The target is the divalent-cation tolerance protein CutA, from an unclassified Helicobacter.

Target sequence: MANLGRFIQVKLIENGVQMKIHIITTTFGDLSEAEKIRDLLLGDYLSSCIQIQKIQSSYIWQDKIYNETEYKMSIKTTKKNLKKLKNRILSTHSYEIPEILIYKAKSTKKYLKWHKSSIK

Starting minibinder: DPPHPHEATPENRRRALERLIELIREARREGRDSERVRRLLDFAFYLYRRHRDRALRRAIEEAAQ

The two are predicted to dock like this:
Amino acid sequence: MANLGRFIQVKLIENGVQMKIHIITTTFGDLSEAEKIRDLLLGDYLSSCIQIQKIQSSYIWQDKIYNETEYKMSIKTTKKNLKKLKNRILSTHSYEIPEILIYKAKSTKKYLKWHKSSIK
Amino acid sequence: DPPHPHEATPENRRRALERLIELIREARREGRDSERVRRLLDFAFYLYRRHRDRALRRAIEEAAQ
Repeated sequence: MANLGRFIQVKLIENGVQMKIHIITTTFGDLSEAEKIRDLLLGDYLSSCIQIQKIQSSYIWQDKIYNETEYKMSIKTTKKNLKKLKNRILSTHSYEIPEILIYKAKSTKKYLKWHKSSIK
Repeated sequence: DPPHPHEATPENRRRALERLIELIREARREGRDSERVRRLLDFAFYLYRRHRDRALRRAIEEAAQ
């Protein structure tokens, strides 16, 4: 039988999490690749909103400094879809070692309602 | 030399293309709408143009049928 006290505690924790949005970011060397992946993620209802920014990246590899133009993609999603989104990016990304970062952020009630209604 | 982390290797493009072909097959089996299949095909042919492999092109065309 379900423990009523535990059910109430879980409900309160879930309501607190409902005020947050999950964001996955990744980067691409090619805008067309970013746009193709964006379209797949939105079309499959895995994200409500994706932003692409042209950025300048600097990093170190084998003791050399590299500078290049990249396209940063910010993907708004839910905790439920994180694993599927991450795996979809990893399986279709052309980089050998793609950057994938996962964030949580607080948001507003109306935005979260729209965001959740746009995602399966 | 080990590949640079941002290198777009032929192997990674092949893996991505094979994954897209599988998604096209799934979409056809499930009777998914034509817009989802079109998006998958657009990406698959984008990858094919950057990594030409005749067997994979045929697989894309067969999955689209």

Every structure and every effect on binding described here is a computed estimate, and none has been measured.

Round 1. Does the binder mutation P2Q reduce binding to the target?

Result: No, predicted binding holds. Proline and glutamine both only graze target W61 and Q62, so little seems to depend on this side chain. The starting design remains the parent, the best design so far, on which the next round builds.

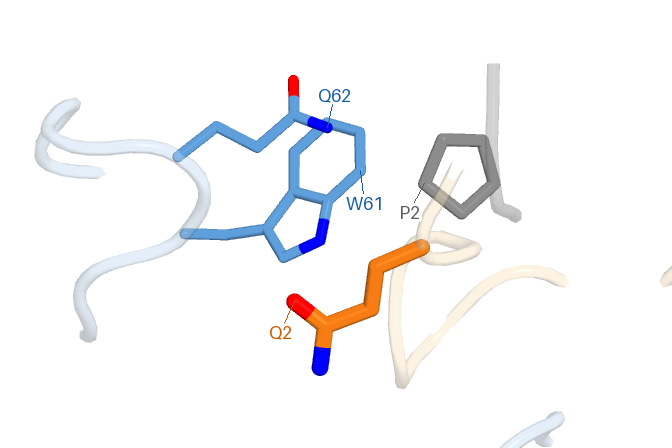
P2Q beside target W61 and Q62, with the old side chain in gray, the new one in orange and target residues in blue. The close-ups each come from a single predicted structure, whose polar contacts are dashed; the description keeps to bonds found in a majority of the models.

Round 2. Does D1N make the binder–target association less stable?

Result: No, modelled stability is about the same. The mutation removes a negative charge from the binder's first residue, which only brushes target Q62 in either form. The parent stays.

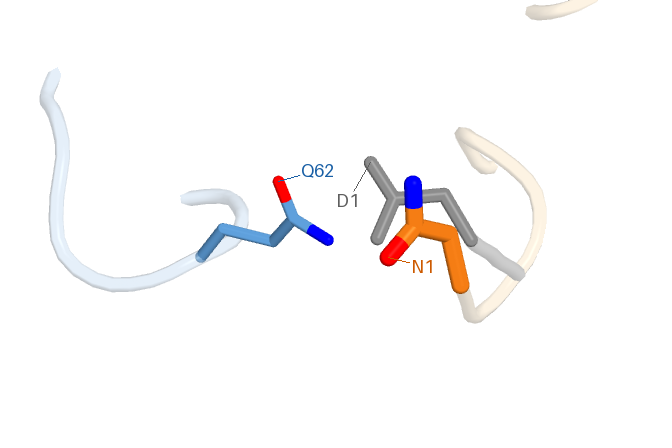
D1N near target Q62.

Round 3. Do E7R and N12G together make this a weaker binder?

Result: No, a stronger one is predicted, and it becomes the parent. Binder E7 made a backbone hydrogen bond with target E96, whereas R7 forms a salt bridge with target E68. Glycine at 12 gives up asparagine's hydrogen bonds to target S94 and E96. The binder's opening loop also trades P5's backbone bonds for one from P3 to target W61. Pairing opposite charges plausibly helps, but neither mutation is tested alone.

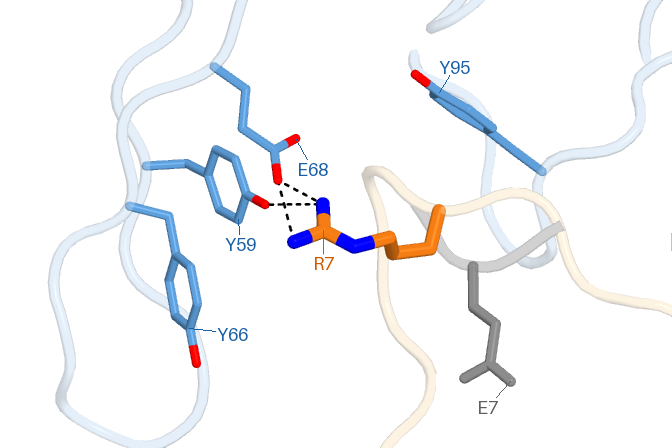
E7R with target Y59, Y66, E68 and Y95.

Round 4. Does the H4K variant bind more tightly than the parent?

Result: Yes, more tightly in the prediction, so K4 is kept. Histidine lay against target Y59 and W61, and lysine's long chain reaches Y66 as well. Binder P5 gains packing on target Y59 and I97, and T9 a hydrogen bond to target E96, while P2 and P3 lose their hold on W61. The benefit may come from this resettling of the loop more than from lysine itself.

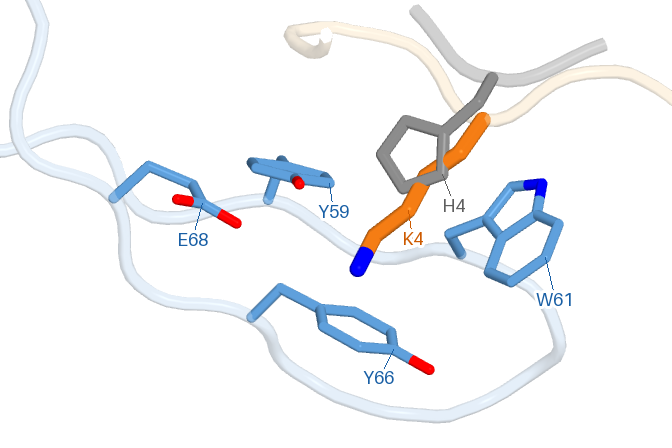
H4K with target Y59, W61, Y66 and E68.

Round 5. Claim: the variant with D1E and K4I is a better binder than the parent. Agree or disagree?

Result: Disagree; it is predicted to be about equal, and the parent stays. Binder residue 1 loses its faint touch on target Q62. Isoleucine covers the same three target rings as lysine, suggesting that a hydrocarbon surface serves as well here as a charged side chain.

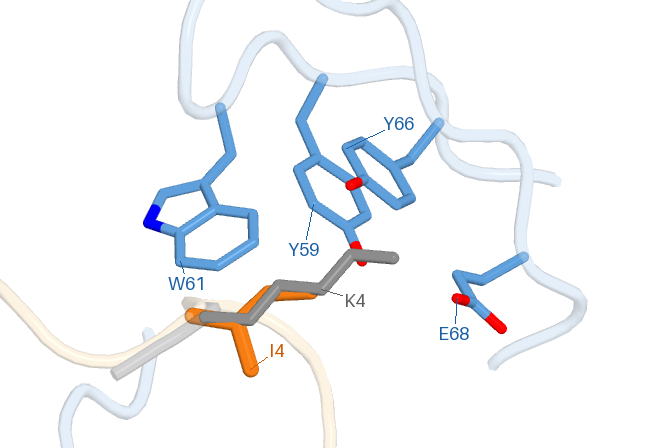
K4I with target Y59, W61, Y66 and E68.

Round 6. Do K4Y and P5N reduce binding?

Result: Yes, they reduce predicted binding and are dropped. Binder Y4 leaves the aromatic patch for target E96 and I97. N5 keeps only I97, losing proline's contacts with Y59 and W61, and binder P3 moves onto those rings. A bulky ring at 4, the loss of proline's rigidity at 5, or both may displace the loop.

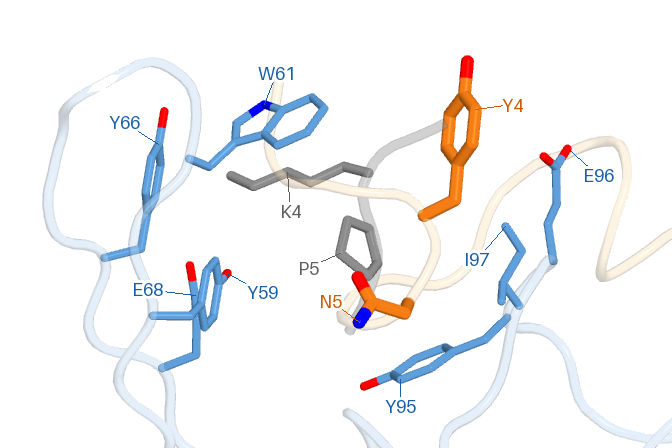
K4Y and P5N with target Y59, W61, Y66, E96 and I97.

Round 7. Do A16E and L23N make the association less stable?

Result: Yes, far less stable in the prediction, and the parent stays. In the binder's first helix, A16 rested on target T92 and L23 on target R88. The variant cannot be placed reliably, so its contacts are unknown. Glutamate may be too large and charged for alanine's spot, and asparagine may be a poor substitute for leucine's nonpolar surface.

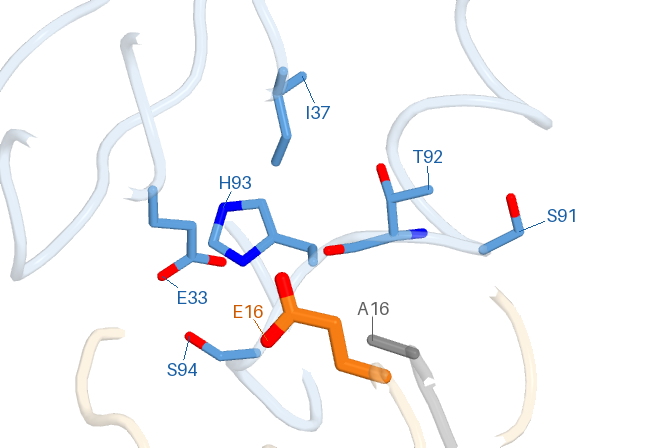
A16E with target E33, I37, S91, T92, H93 and S94.

Round 8. Does Y48D make this a weaker binder?

Result: No, it is predicted to be stronger, and D48 is carried forward. This position in the binder's second helix has no lasting contact with the target as either tyrosine or aspartate, so the contacts leave the gain unexplained.

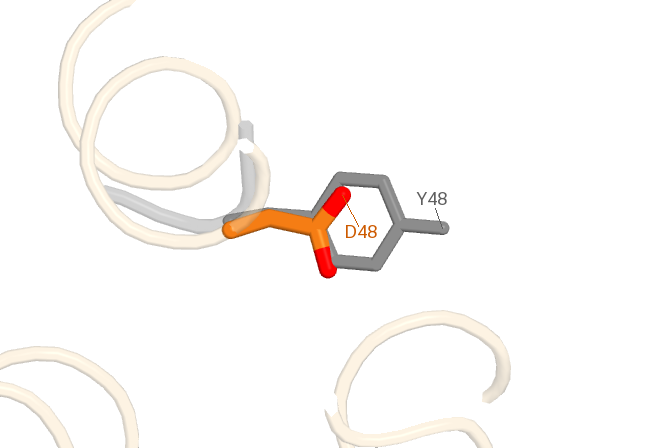
Y48D, with no target residue close enough to draw.

Round 9. Does the K4E variant bind more tightly than the parent?

Result: No, about as tightly by prediction, so K4 stays. Glutamate loses target Y66 but still lies on Y59 and W61, adding a hydrogen bond to Y59. Binder H6 also picks up target E99. Since reversing the charge changes so little, a positive charge at 4 appears unnecessary.

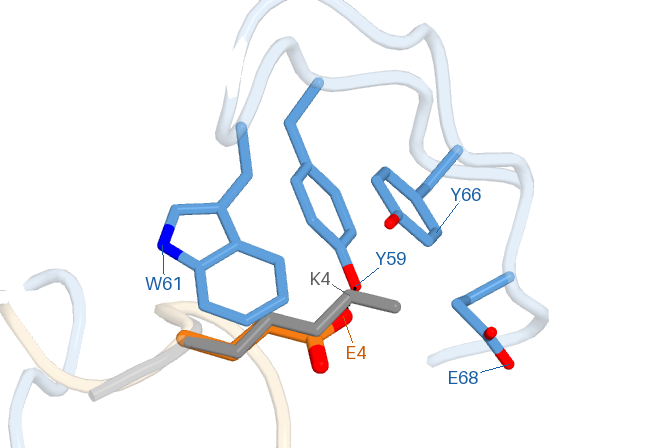
K4E with target Y59, W61, Y66 and E68.

Round 10. Claim: the K4V variant is a better binder than the parent. Agree or disagree?

Result: Disagree; the two are computed to be about equal, and the parent stays. The shorter valine reaches only target W61, while binder H6 again gains target E99. Covering all three rings from position 4 seems optional.

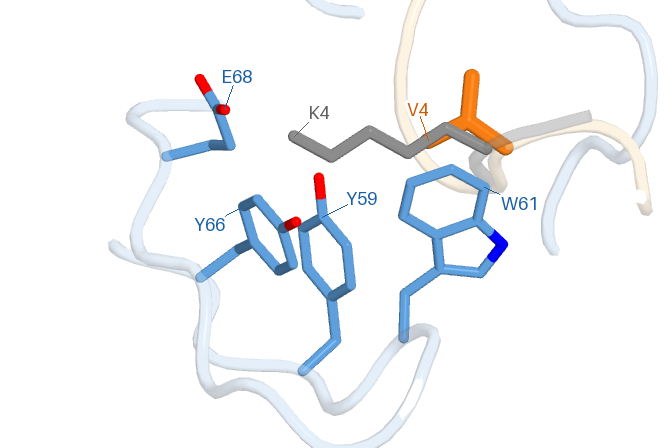
K4V with target Y59, W61, Y66 and E68.

Round 11. Do H6Y and Y46H reduce binding?

Result: No, predicted binding holds, and neither is adopted. At binder position 6, tyrosine still sits against target Y59 and E70, but hydrogen-bonds to E99 instead of E70 and Y95. At 46, histidine keeps tyrosine's hydrogen bond to target D30 and its packing on S32, E33 and K36. Both sites appear to accept either polar ring.

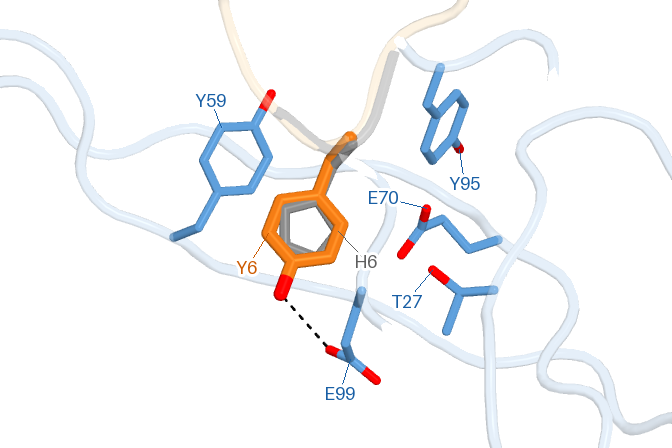
H6Y with target T27, Y59, E70, Y95 and E99.

Round 12. Do K4M, A8N, T9E and R15N make the association less stable?

Result: Yes, the modelled association is far less stable, and all four are dropped. Binder M4 loses target Y66, N8 shifts from target S94 and Y95 to E96, and N15 remains marginal. E9 loses threonine's hydrogen bonds to target S94 and E96, while binder E11 ends up near the like-charged E96. Disrupted bonding and charge repulsion are plausible causes, though no single mutation can be blamed.

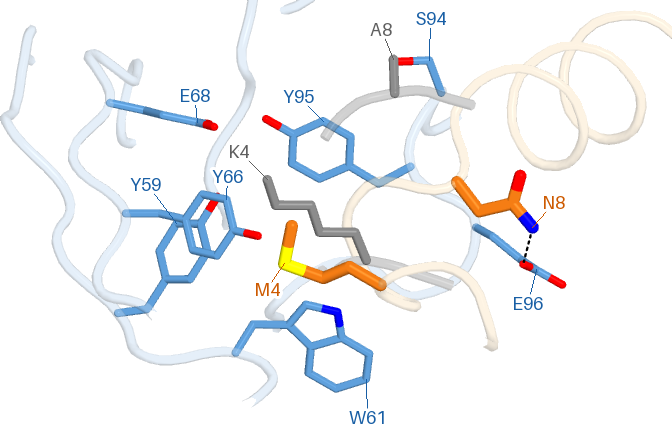
K4M and A8N with target Y59, W61, Y66, S94, Y95 and E96.

Round 13. Do A8P, T9S, R13Y and F43L make this a weaker binder?

Result: No, a stronger one is expected, and all four enter the parent. Binder P8 keeps alanine's contacts with target S94 and Y95 and may stiffen the loop. S9 preserves threonine's hydrogen bonds to S94 and E96, and Y13 settles against S94, which arginine only skimmed. In the second helix, L43 lets go of target E33 but retains K36, I37 and L40, a largely nonpolar surface that suits leucine. The credit cannot be divided among the four.

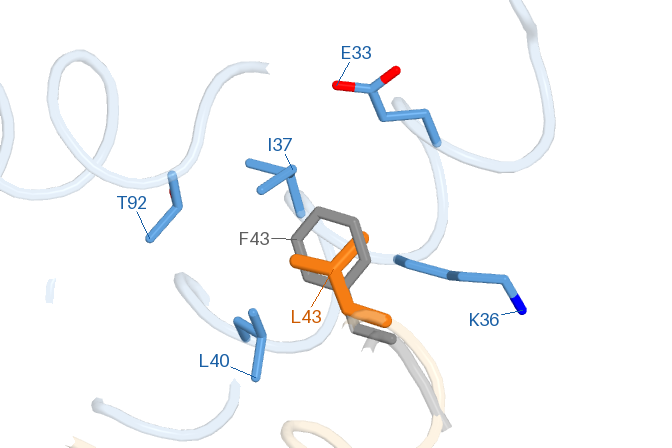
F43L with target E33, K36, I37, L40 and T92.

Round 14. Does the variant with Y13S, R15V, L23F and R39E bind more tightly than the parent?

Result: No, less tightly in the prediction, so the parent stays. Binder S13 all but loses target S94, and V15 touches target E96 but lacks arginine's hydrogen bond to the Y95 backbone. F23 extends from target R88 onto S91 and T92. E39 keeps target L40 but leaves G43 and D39, whose negative charge may repel it. These losses, together with looser packing by binder P5, may outweigh the new contacts.

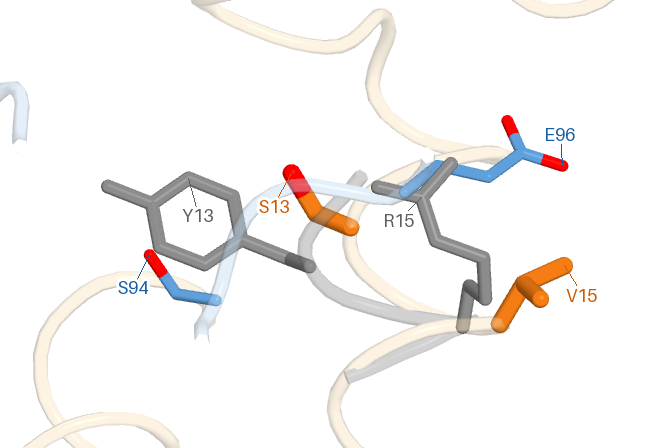
R15V and Y13S with target S94 and E96, the old binder laid onto the new pose.

Round 15. Claim: the R19A variant is a better binder than the parent. Agree or disagree?

Result: Disagree; predicted binding is about equal, and R19 stays. Alanine still rests on target S91 and removes a positive charge near target R88. That apparent repulsion probably costs little.

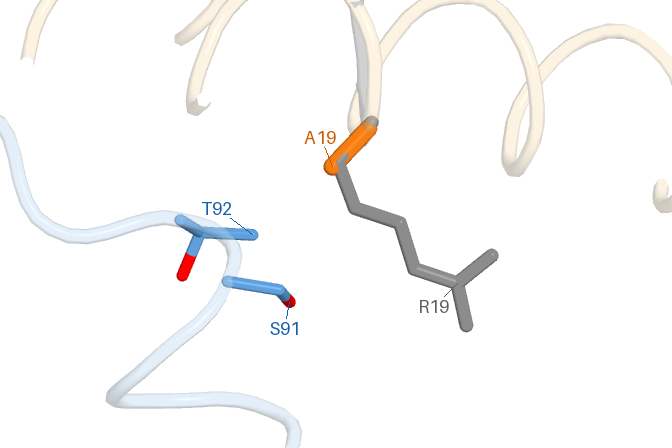
R19A with target S91 and T92.

Round 16. Do R36T and L47Y reduce binding?

Result: No, they increase predicted binding, and both are kept. T36 gives up arginine's salt bridge with target D44 and no longer puts a positive charge near target R88, while binder R32 takes over the bridge. Binder L47 only leaned on target E33. Tyrosine also reaches S94 and hydrogen-bonds to E33 and the T92 backbone. Its hydroxyl seems well suited to this polar site, though the mutations are only tested together.

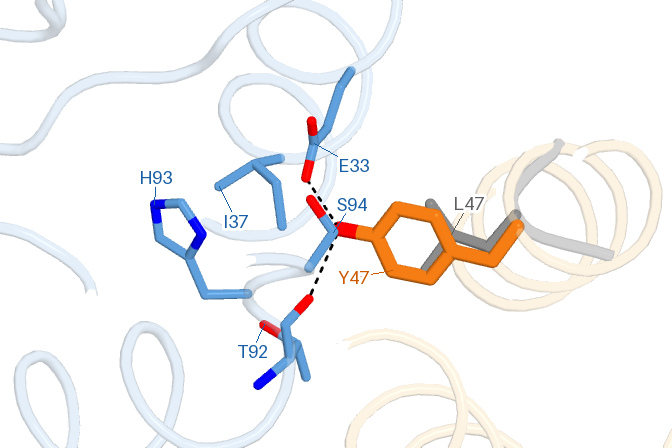
L47Y with target E33, I37, T92, H93 and S94.

This variant is the best overall, with a confidently modelled interface and far better predicted binding than the start. It carries H4K, E7R, A8P, T9S, N12G, R13Y, F43L, R36T, L47Y and Y48D.

Final sequence: DPPKPHRPSPEGYRRALERLIELIREARREGRDSETVRRLLDLAFYYDRRHRDRALRRAIEEAAQ

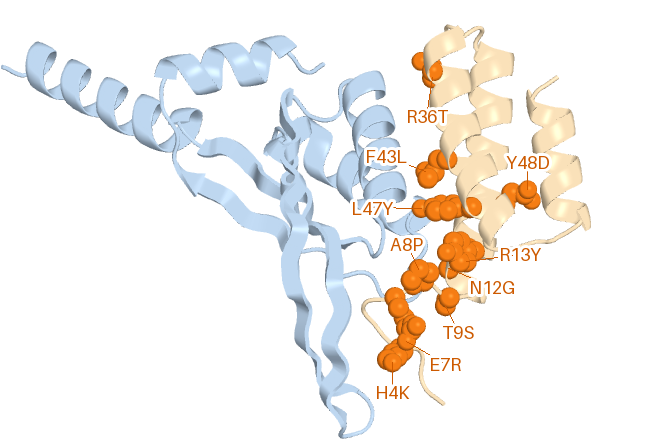
The whole final complex, with the target in pale blue, the binder in pale orange and side chains that differ from the start as orange spheres.

For this target, the predictions favor a proline-rich binder loop laid across target Y59, W61 and I97. That loop has proline at 5, a polar ring at 6, arginine at 7 facing target E68, alanine or proline at 8, and a small hydroxyl side chain at 9 bonding to target E96. Position 4 accepts lysine, isoleucine, glutamate or valine.

In the binder's helices, they favor tyrosine at 13 against target S94, nonpolar residues at 16 and 23 against T92 and R88, and leucine at 43 on K36, I37 and L40. A polar ring at 46 bonds to target D30, and tyrosine at 47 to E33 and T92. Aspartate at 48 helps for reasons the contacts do not show.

The changes to avoid are less certain, because they come in groups: tyrosine at 4 with loss of P5, polar replacements at both 16 and 23, and combinations that place glutamate at 9 or 39, near the target's acidic E96 and D39.